The target is a DNA-binding protein from the Terrabacteria group.

Target sequence: MSTNDTRTTKEEEQSDLPKLSNPALRALAGAGYYRLEQLSKTTEKEIMKLHGMGPKSLDPLRRALAEKGLTFADES

Starting nanobody, numbered sequentially rather than by an antibody scheme: QVQLQESGGGLVQAGGSLRLSCTTSGFTTSNILLSWFRQAPGEEREFVGAIKVSKGETYYADSVKGRFTISRDNAKNTFYLQMNSLKTEDTAVYYCAAVDLLYRDESGPRYWGQGTQVTVSS

Here is the predicted structure of the unmutated complex.
């Protein structure tokens, strides 16, 4: 029977996120974020709304994005 | 045609300061990430920091945070890496690099300079 496991994808299995606290990783996974490219399509403000995301999680994400030639989207 | 050129490298004592410059040309948009990378002999290339041209936001590797500062001079099409409190571990060839942010590939920056040597002596 289907549960919360029905969303298994290659993106989940090929996560390229940097090391983060467990609450931050759970927040990102719960919102469907497993890859840096997905984060580049959203804003820092939207990410900070997720329960479990603290300000200290942004620096590792910003650095990892920039290393790949990506950033969070601009606020509009 | 996009071009990047570094300058300002040299020999400096540990604890000292040095400012690198990267002159840019050929960009037609402000949706650009301008970056500094470095590579020591026998090591993989390492991200140092970046500036997002559209918003002026800066990003730094943990190893340089608090010691290095990136800034940009729009009038001169130049961005800088101010390096303070230098350590022997900062010895490397420093490269400036750029990517058009509308390109969402994870392969890294598309445009690179030729590099400038920074040597920090004890």
């Amino acid at each position: 029977m289907s549960t919360n496991d029905t969303r298994t994808t290659k993106e989940e299995e090929q996560s390229d996120l940097p090391k983060l606290s467990n609450p931050a990783l759970r927040a990102l996974a719960g919102a469907g974020y497993y890859r840096l490219e997905q984060l580049s399509k959203t804003t820092e403000k939207e990410i900070m709304k997720l329960h479990g995301m603290g300000p200290k999680s942004l620096d590792p994400l910003r650095r990892a994005l920039a290393e790949k030639g990506l950033t969070f989207a601009d606020e509009s | 045609q996009v071009q990047l050129q570094e300058s300002g490298g040299g020999l400096v004592q540990a604890g000292g300061s040095l400012r690198l410059s990267c002159t840019t040309s050929g960009f037609t948009t402000s949706n650009i990430l301008l970056s500094w990378f470095r590579q020591a002999p026998g090591e993989e290339r390492e991200f140092v920091g970046a500036i997002k041209v559209s918003k002026g936001e800066t990003y730094y590797a943990d190893s340089v945070k608090g010691r290095f500062t990136i800034s940009r001079d729009n009038a001169k099409n130049t961005f800088y890496l101010q390096m303070n409190s230098l350590k022997t571990e900062d010895t490397a060839v420093y490269y400036c690099a750029a990517v058009d942010l509308l390109y969402r590939d994870e392969s890294g920056p598309r445009y690179w300079g030729q590099g400038t040597q920074v040597t920090v002596s004890s």

All structures and outcomes here come from a model's predictions of the complex, and none has been measured.

Problem: The starting nanobody is our first template. What happens if we change Tyr59 to Gln in CDR2, along with Arg104 to Gln and Pro109 to Arg in CDR3?

Solution: The mutant is less likely to bind, by the model, which cannot place it reliably. In the template, Tyr59 lies against the target's Arg62 and Thr71, Arg104 hydrogen-bonds to its Ser40, and Pro109 grazes its Glu67. Losing the aromatic ring or the long cationic side chain may matter, but the three effects cannot be separated.

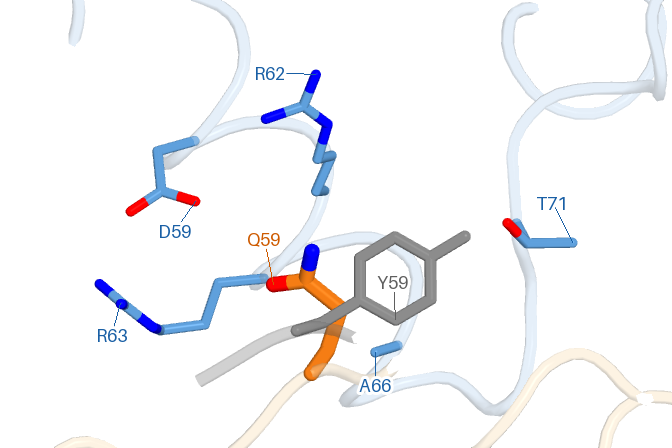
Tyr59 to Gln near target Arg62, Ala66 and Thr71, with the old side chain gray, the new one orange and target residues blue. Here and below, any dashes link polar atoms that lie close in one sampled model; the text goes by what most predictions agree on, which may be fewer bonds.

Problem: How does Ser54 to Arg, in CDR2, fare?

Solution: It is predicted to bind more weakly. Ser54 hydrogen-bonds to target Asp74, and although arginine could in principle form a salt bridge there, no dependable complex emerges. Its side chain may be too long for the site.

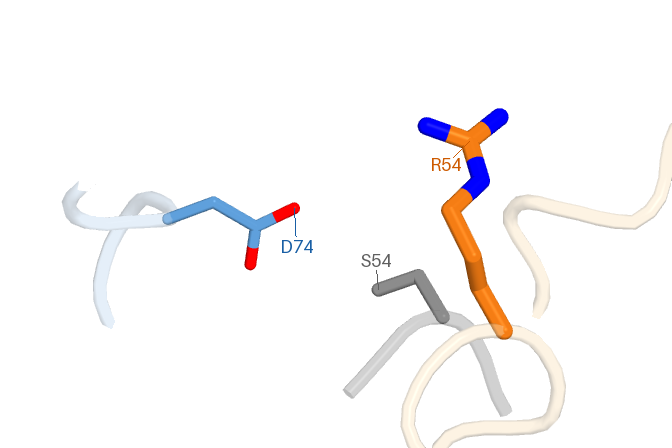
Ser54 to Arg beside target Asp74.

Problem: What does Arg110 to Phe do in CDR3?

Solution: The modelled interface improves greatly, and this mutant becomes the template. Arg110 has no stable partner, whereas the phenylalanine rests against target Lys68 and Gly69. A flat ring probably suits the backbone that glycine leaves exposed, and removing a positive charge near the lysine may also help.

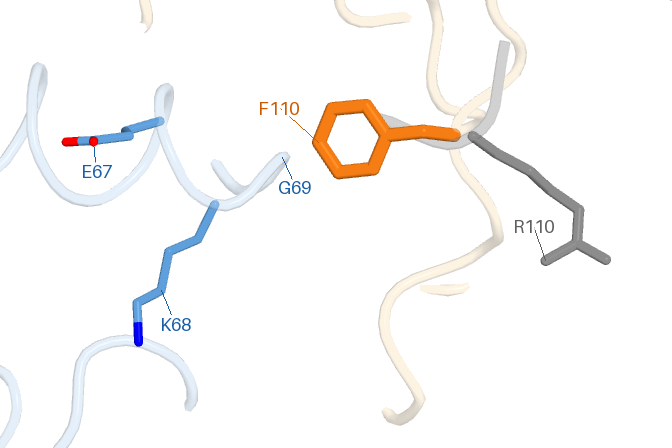
Arg110 to Phe with target Glu67, Lys68 and Gly69.

Problem: At the same position, what follows from Phe110 to Leu?

Solution: Predicted binding is much weaker, so Phe110 stays. With leucine replacing the ring that covers target Lys68 and Gly69, the model finds no convincing arrangement. Hydrophobicity alone seems insufficient, which points to the ring's size or shape.

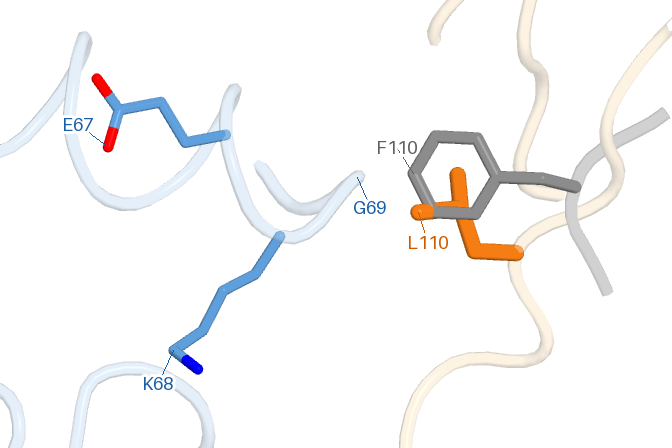
Phe110 to Leu with target Glu67, Lys68 and Gly69.

Problem: Elsewhere in CDR3, what would you expect of Leu101 to Tyr?

Solution: The model makes binding far less likely. Leu101 nestles against target Leu70 and Thr71, while the tyrosine mutant has no settled position on the target. A larger, rigid ring with a polar tip may not fit where the branched aliphatic chain does.

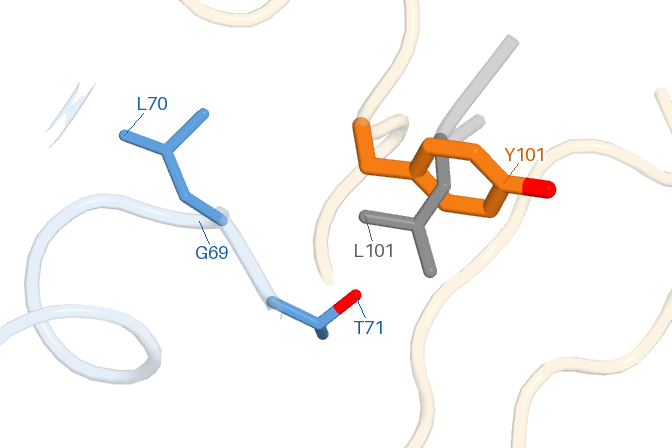
Leu101 to Tyr near target Gly69, Leu70 and Thr71.

Problem: Suppose we change Asp105 to Tyr, also in CDR3. What is the result?

Solution: The modelled interface is about as good as before, and the template stands. A salt bridge with target Lys41 gives way to packing against the same lysine, and binder Ser107 gains a hydrogen bond to the backbone of target Lys68. The gains and the loss may roughly cancel.

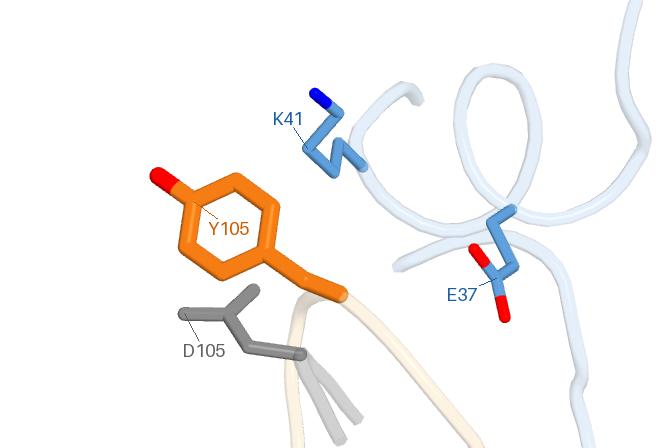
Asp105 to Tyr with target Glu37 and Lys41.

Problem: How does the model respond to Val99 to Ser, early in CDR3?

Solution: It predicts tighter binding, and Ser99 joins the template. Both side chains touch target Gly69, but serine also hydrogen-bonds to its backbone, a plausible source of the gain.

Other contacts shift too. Binder Arg104 now leans on target Lys41, and binder Glu106 forms a salt bridge with target Arg35 while nearing the like-charged Asp16. Binder Lys65 loses its salt bridge with target Asp59, and binder Phe110 leaves target Lys68.

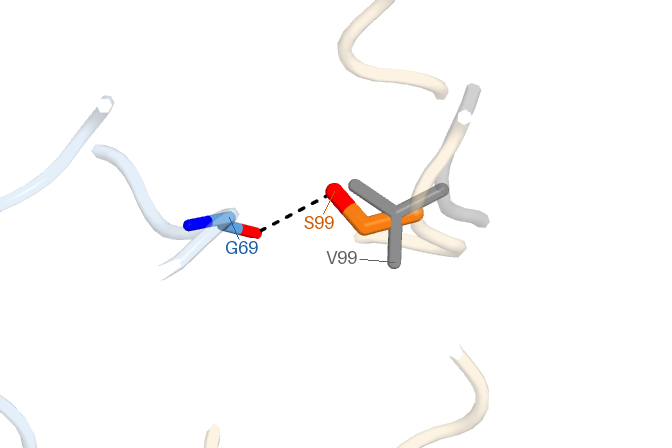
Val99 to Ser beside target Gly69.

Problem: What comes of combining Leu33 to Asn in CDR1, Tyr59 to Leu in CDR2 and Arg104 to Tyr in CDR3?

Solution: The modelled interface deteriorates severely, leaving no trustworthy placement. In the template, Leu33 covers target Ala66, Gly69 and Thr71, and Tyr59 meets target Arg62 and Ala66. Arg104 hydrogen-bonds to the target backbone at Ser40 and Thr71 and lies along its Ser40, Lys41 and Ala73. With so much disturbed at once, no single mutation can take the blame.

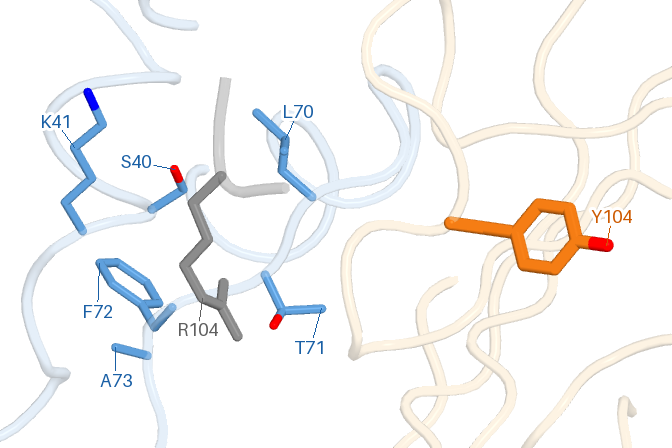
Arg104 to Tyr, laid onto the template's pose, near target Ser40, Lys41, Thr71 and Ala73.

Problem: Back in CDR3, what is the effect of Asp105 to Ser?

Solution: Predicted binding is essentially unchanged, so the template keeps its aspartate. Asp105 now sits near the like charge of target Glu37, whereas serine only brushes target Lys68 and Leu70. Relieving that repulsion apparently counts for little by itself.

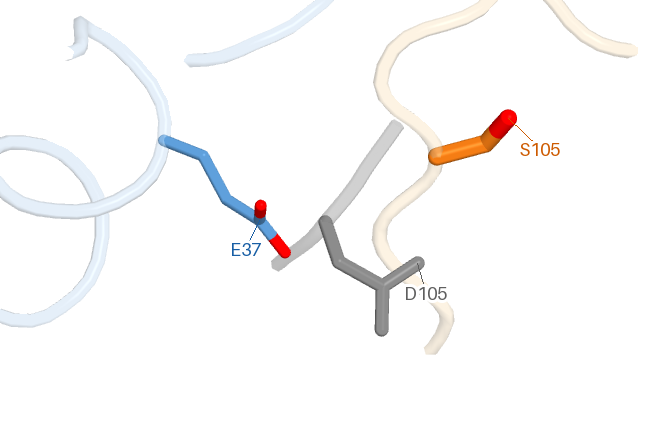
Asp105 to Ser beside target Glu37.

Problem: Where does Ser99 to Gln, in the same loop, take us?

Solution: The mutant is predicted to bind far more weakly. Glutamine still touches target Gly69 but lacks serine's hydrogen bond to the backbone, and the salt bridge from binder Glu106 to target Arg35 disappears. Since valine also trails serine, the site seems to prefer a polar group on a very short side chain.

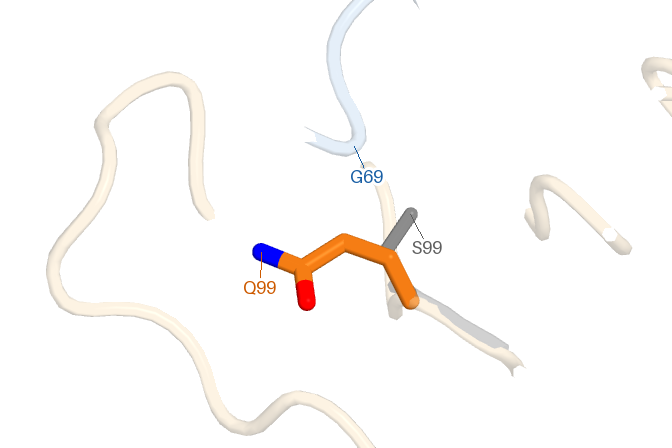
Ser99 to Gln beside target Gly69.

Problem: In CDR1, what does Leu33 to Val do?

Solution: The modelled interface deteriorates. Leucine spans target Ala66, Gly69 and Thr71, while valine reaches only Gly69. Binder Leu101 also loses target Thr71, and binder Arg104 trades target Lys41 for Leu70 and gives up its bond to the Thr71 backbone. The shorter side chain probably underfills the patch and unsettles its neighbours.

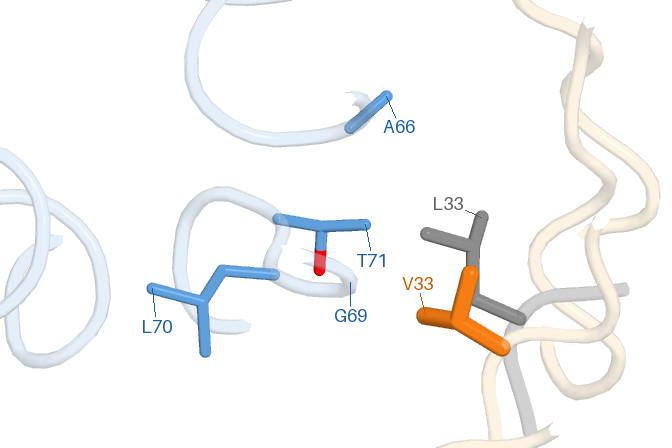
Leu33 to Val with target Ala66, Gly69, Leu70 and Thr71.

Problem: What happens when Asn31 to Asp in CDR1 accompanies Leu102 to Arg and Asp105 to Ser in CDR3?

Solution: Binding becomes more likely, by the model, and all three enter the template. Asp31 lies near the like charge of target Asp74, where asparagine had no lasting contact, and neither residue at binder position 102 holds on to the target. Ser105 removes a charge beside target Glu37, only skimming it and Leu70, and binder Glu106 gains a backbone hydrogen bond to that glutamate. This bond may help, but Ser105 alone was neutral, and the contacts do not fully explain the gain.

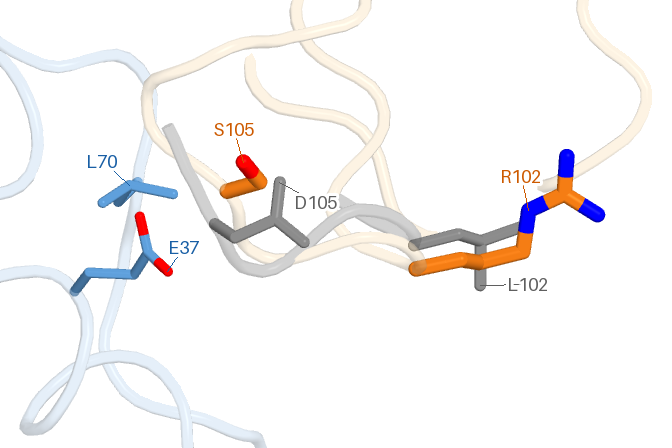
Asp105 to Ser and Leu102 to Arg, with target Glu37 and Leu70.

Problem: What if we change Asp31 to Asn, Ser99 to Val and Ser105 to Asp, keeping Arg102?

Solution: Predicted binding weakens, and the template is retained. Asn31 makes no stable contact, Asp105 just reaches target Glu37, and Val99 cannot hydrogen-bond to target Gly69. Binder Lys65 regains its salt bridge with target Asp59, but Glu106 loses target Arg35 and Arg104 loses target Lys41. This agrees with the earlier preference for Ser99 without isolating it.

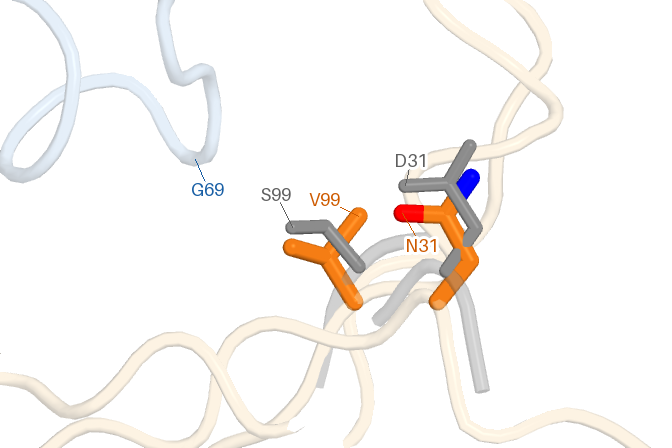
Ser99 to Val and Asp31 to Asn, with target Gly69.

Problem: Turning to CDR2, how does Lys52 to Ser compare?

Solution: The model expects weaker binding. Lys52 lies against target Thr71, hydrogen-bonds to it and to the Phe72 backbone, and forms a salt bridge with Asp74. Serine keeps none of this, presumably for want of reach and charge. Binder Lys55 and Arg104 also come away from target Asp74 and Ala73, respectively.

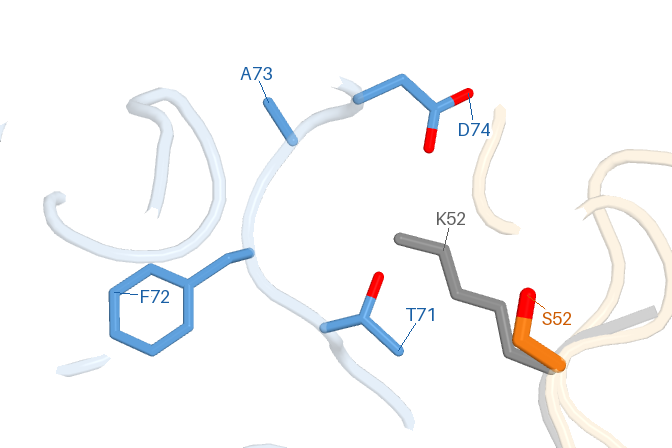
Lys52 to Ser with target Thr71, Phe72, Ala73 and Asp74.

Problem: What does Leu33 to Asn do in CDR1 on its own?

Solution: The modelled interface deteriorates sharply. Asparagine still meets target Gly69 and Thr71 but loses Ala66. It is close to leucine in size, so the likely cost is burying a polar amide. Together with valine, it suggests that this position needs both length and nonpolar character.

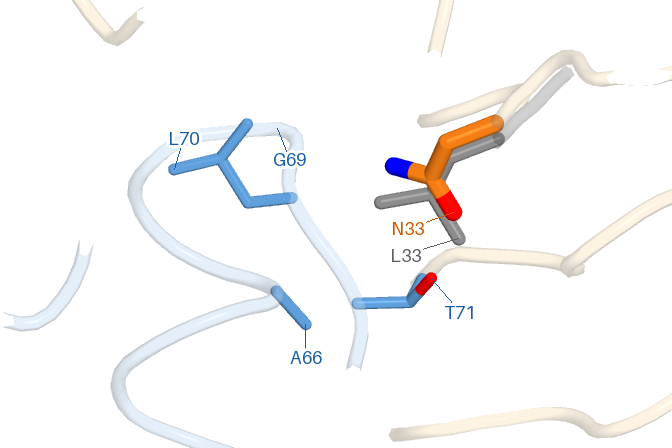
Leu33 to Asn with target Ala66, Gly69, Leu70 and Thr71.

Problem: What would you predict for Arg104 to His in CDR3?

Solution: The mutant is about as likely to bind, by the model, and Arg104 stays. Histidine preserves the hydrogen bond to the backbone of target Ser40 and the packing against Lys41, while dropping arginine's contacts with target Thr71 and Ala73. Those extra contacts therefore seem dispensable.

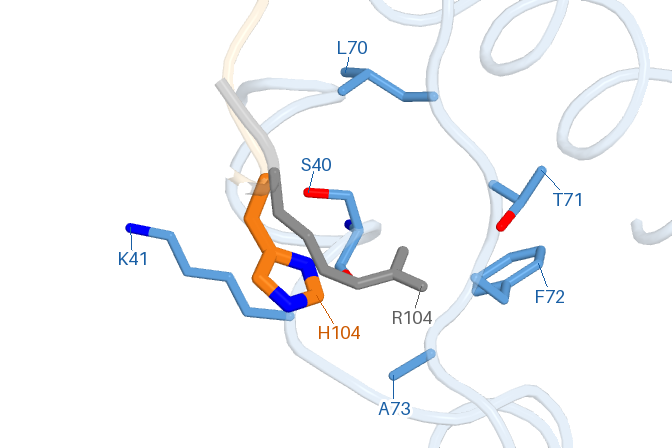
Arg104 to His near target Ser40, Lys41, Thr71 and Ala73.

Problem: How does Ser54 to Asn turn out in CDR2?

Solution: Predicted binding holds level, and the template is unchanged. Serine's hydrogen bond to target Asp74 fades to a glancing contact. That bond appears to contribute little, so arginine's earlier penalty more likely came from its own bulk or charge.

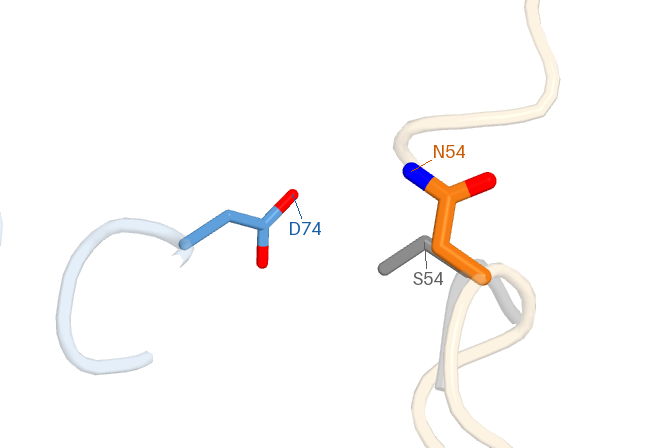
Ser54 to Asn beside target Asp74.

Problem: What follows from Ala50 to Glu, at the start of CDR2?

Solution: Binding is far less likely, by the model. Alanine lightly touches target Ala66, and glutamate adds only faint contacts with Leu70 and Thr71. Meanwhile binder Leu33 loses target Ala66 and Thr71, and binder Lys52 loses its hydrogen bond to that threonine. Binder Phe37 and Tyr59 pick up target Glu67 and Arg63, respectively, and binder Asp62 approaches the like charge of target Asp59. A larger, charged group in a tight space probably pushes the interface out of register.

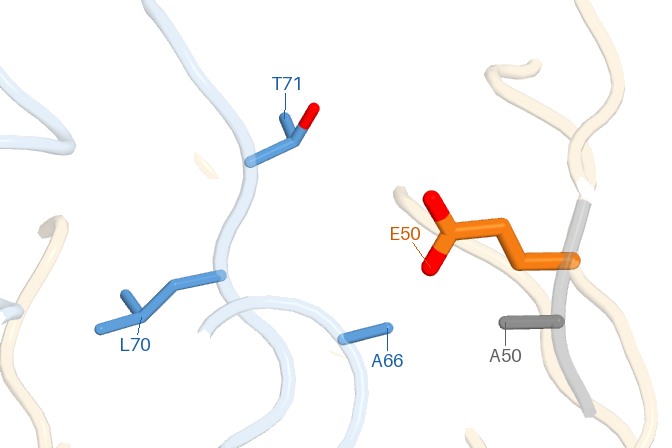
Ala50 to Glu with target Ala66, Leu70 and Thr71.

Problem: In CDR3, what is the effect of Leu101 to His?

Solution: The mutant is predicted to bind much more weakly. Histidine touches target Leu70 and Thr71 as leucine does, though binder Glu106 loses its backbone hydrogen bond to target Glu37. The contacts hardly explain so large a drop. Taken with tyrosine, the result suggests that rings bearing polar groups suit this patch poorly.

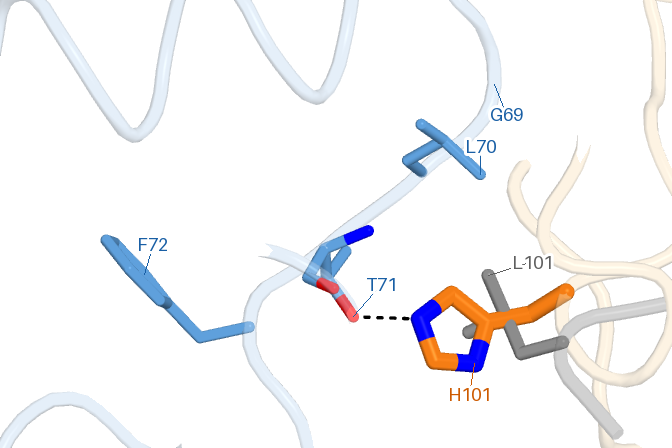
Leu101 to His with target Gly69, Leu70, Thr71 and Phe72.

The best design overall carries Asn31 to Asp, Val99 to Ser, Leu102 to Arg, Asp105 to Ser and Arg110 to Phe. Its interface is modelled with confidence and is greatly improved over the starting one.

Final sequence: QVQLQESGGGLVQAGGSLRLSCTTSGFTTSDILLSWFRQAPGEEREFVGAIKVSKGETYYADSVKGRFTISRDNAKNTFYLQMNSLKTEDTAVYYCAASDLRYRSESGPFYWGQGTQVTVSS

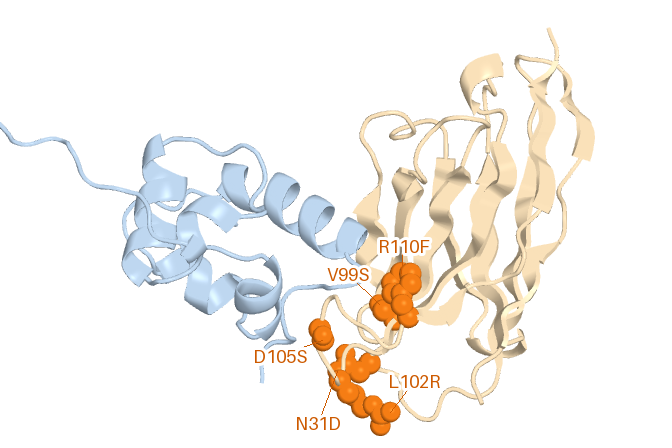
The whole final complex, with the target pale blue, the binder pale orange and the side chains that differ from the start as orange spheres.

What, then, does this target want? The predictions favor a binder that closely covers the target from Ala66 to Asp74, where a helix ends and runs into a loop. Around target Gly69, they favor an aromatic ring at binder position 110, a small hydrogen-bonding side chain at 99, and leucine's nonpolar shape at 33 and 101. Further along, they favor a long, positive side chain at binder position 52 to reach target Thr71, Phe72 and Asp74. Binder Tyr59 also sits in the interface, though its contribution is never tested alone.

The model allows more freedom at binder position 105, and it accepts histidine at 104 and asparagine at 54. It disfavors shortening Leu33 or Lys52, making position 33 polar, placing tyrosine or histidine at 101, and giving up the ring at 110. It also disfavors long polar or charged side chains in place of the binder's small Ala50, Ser54 and Ser99.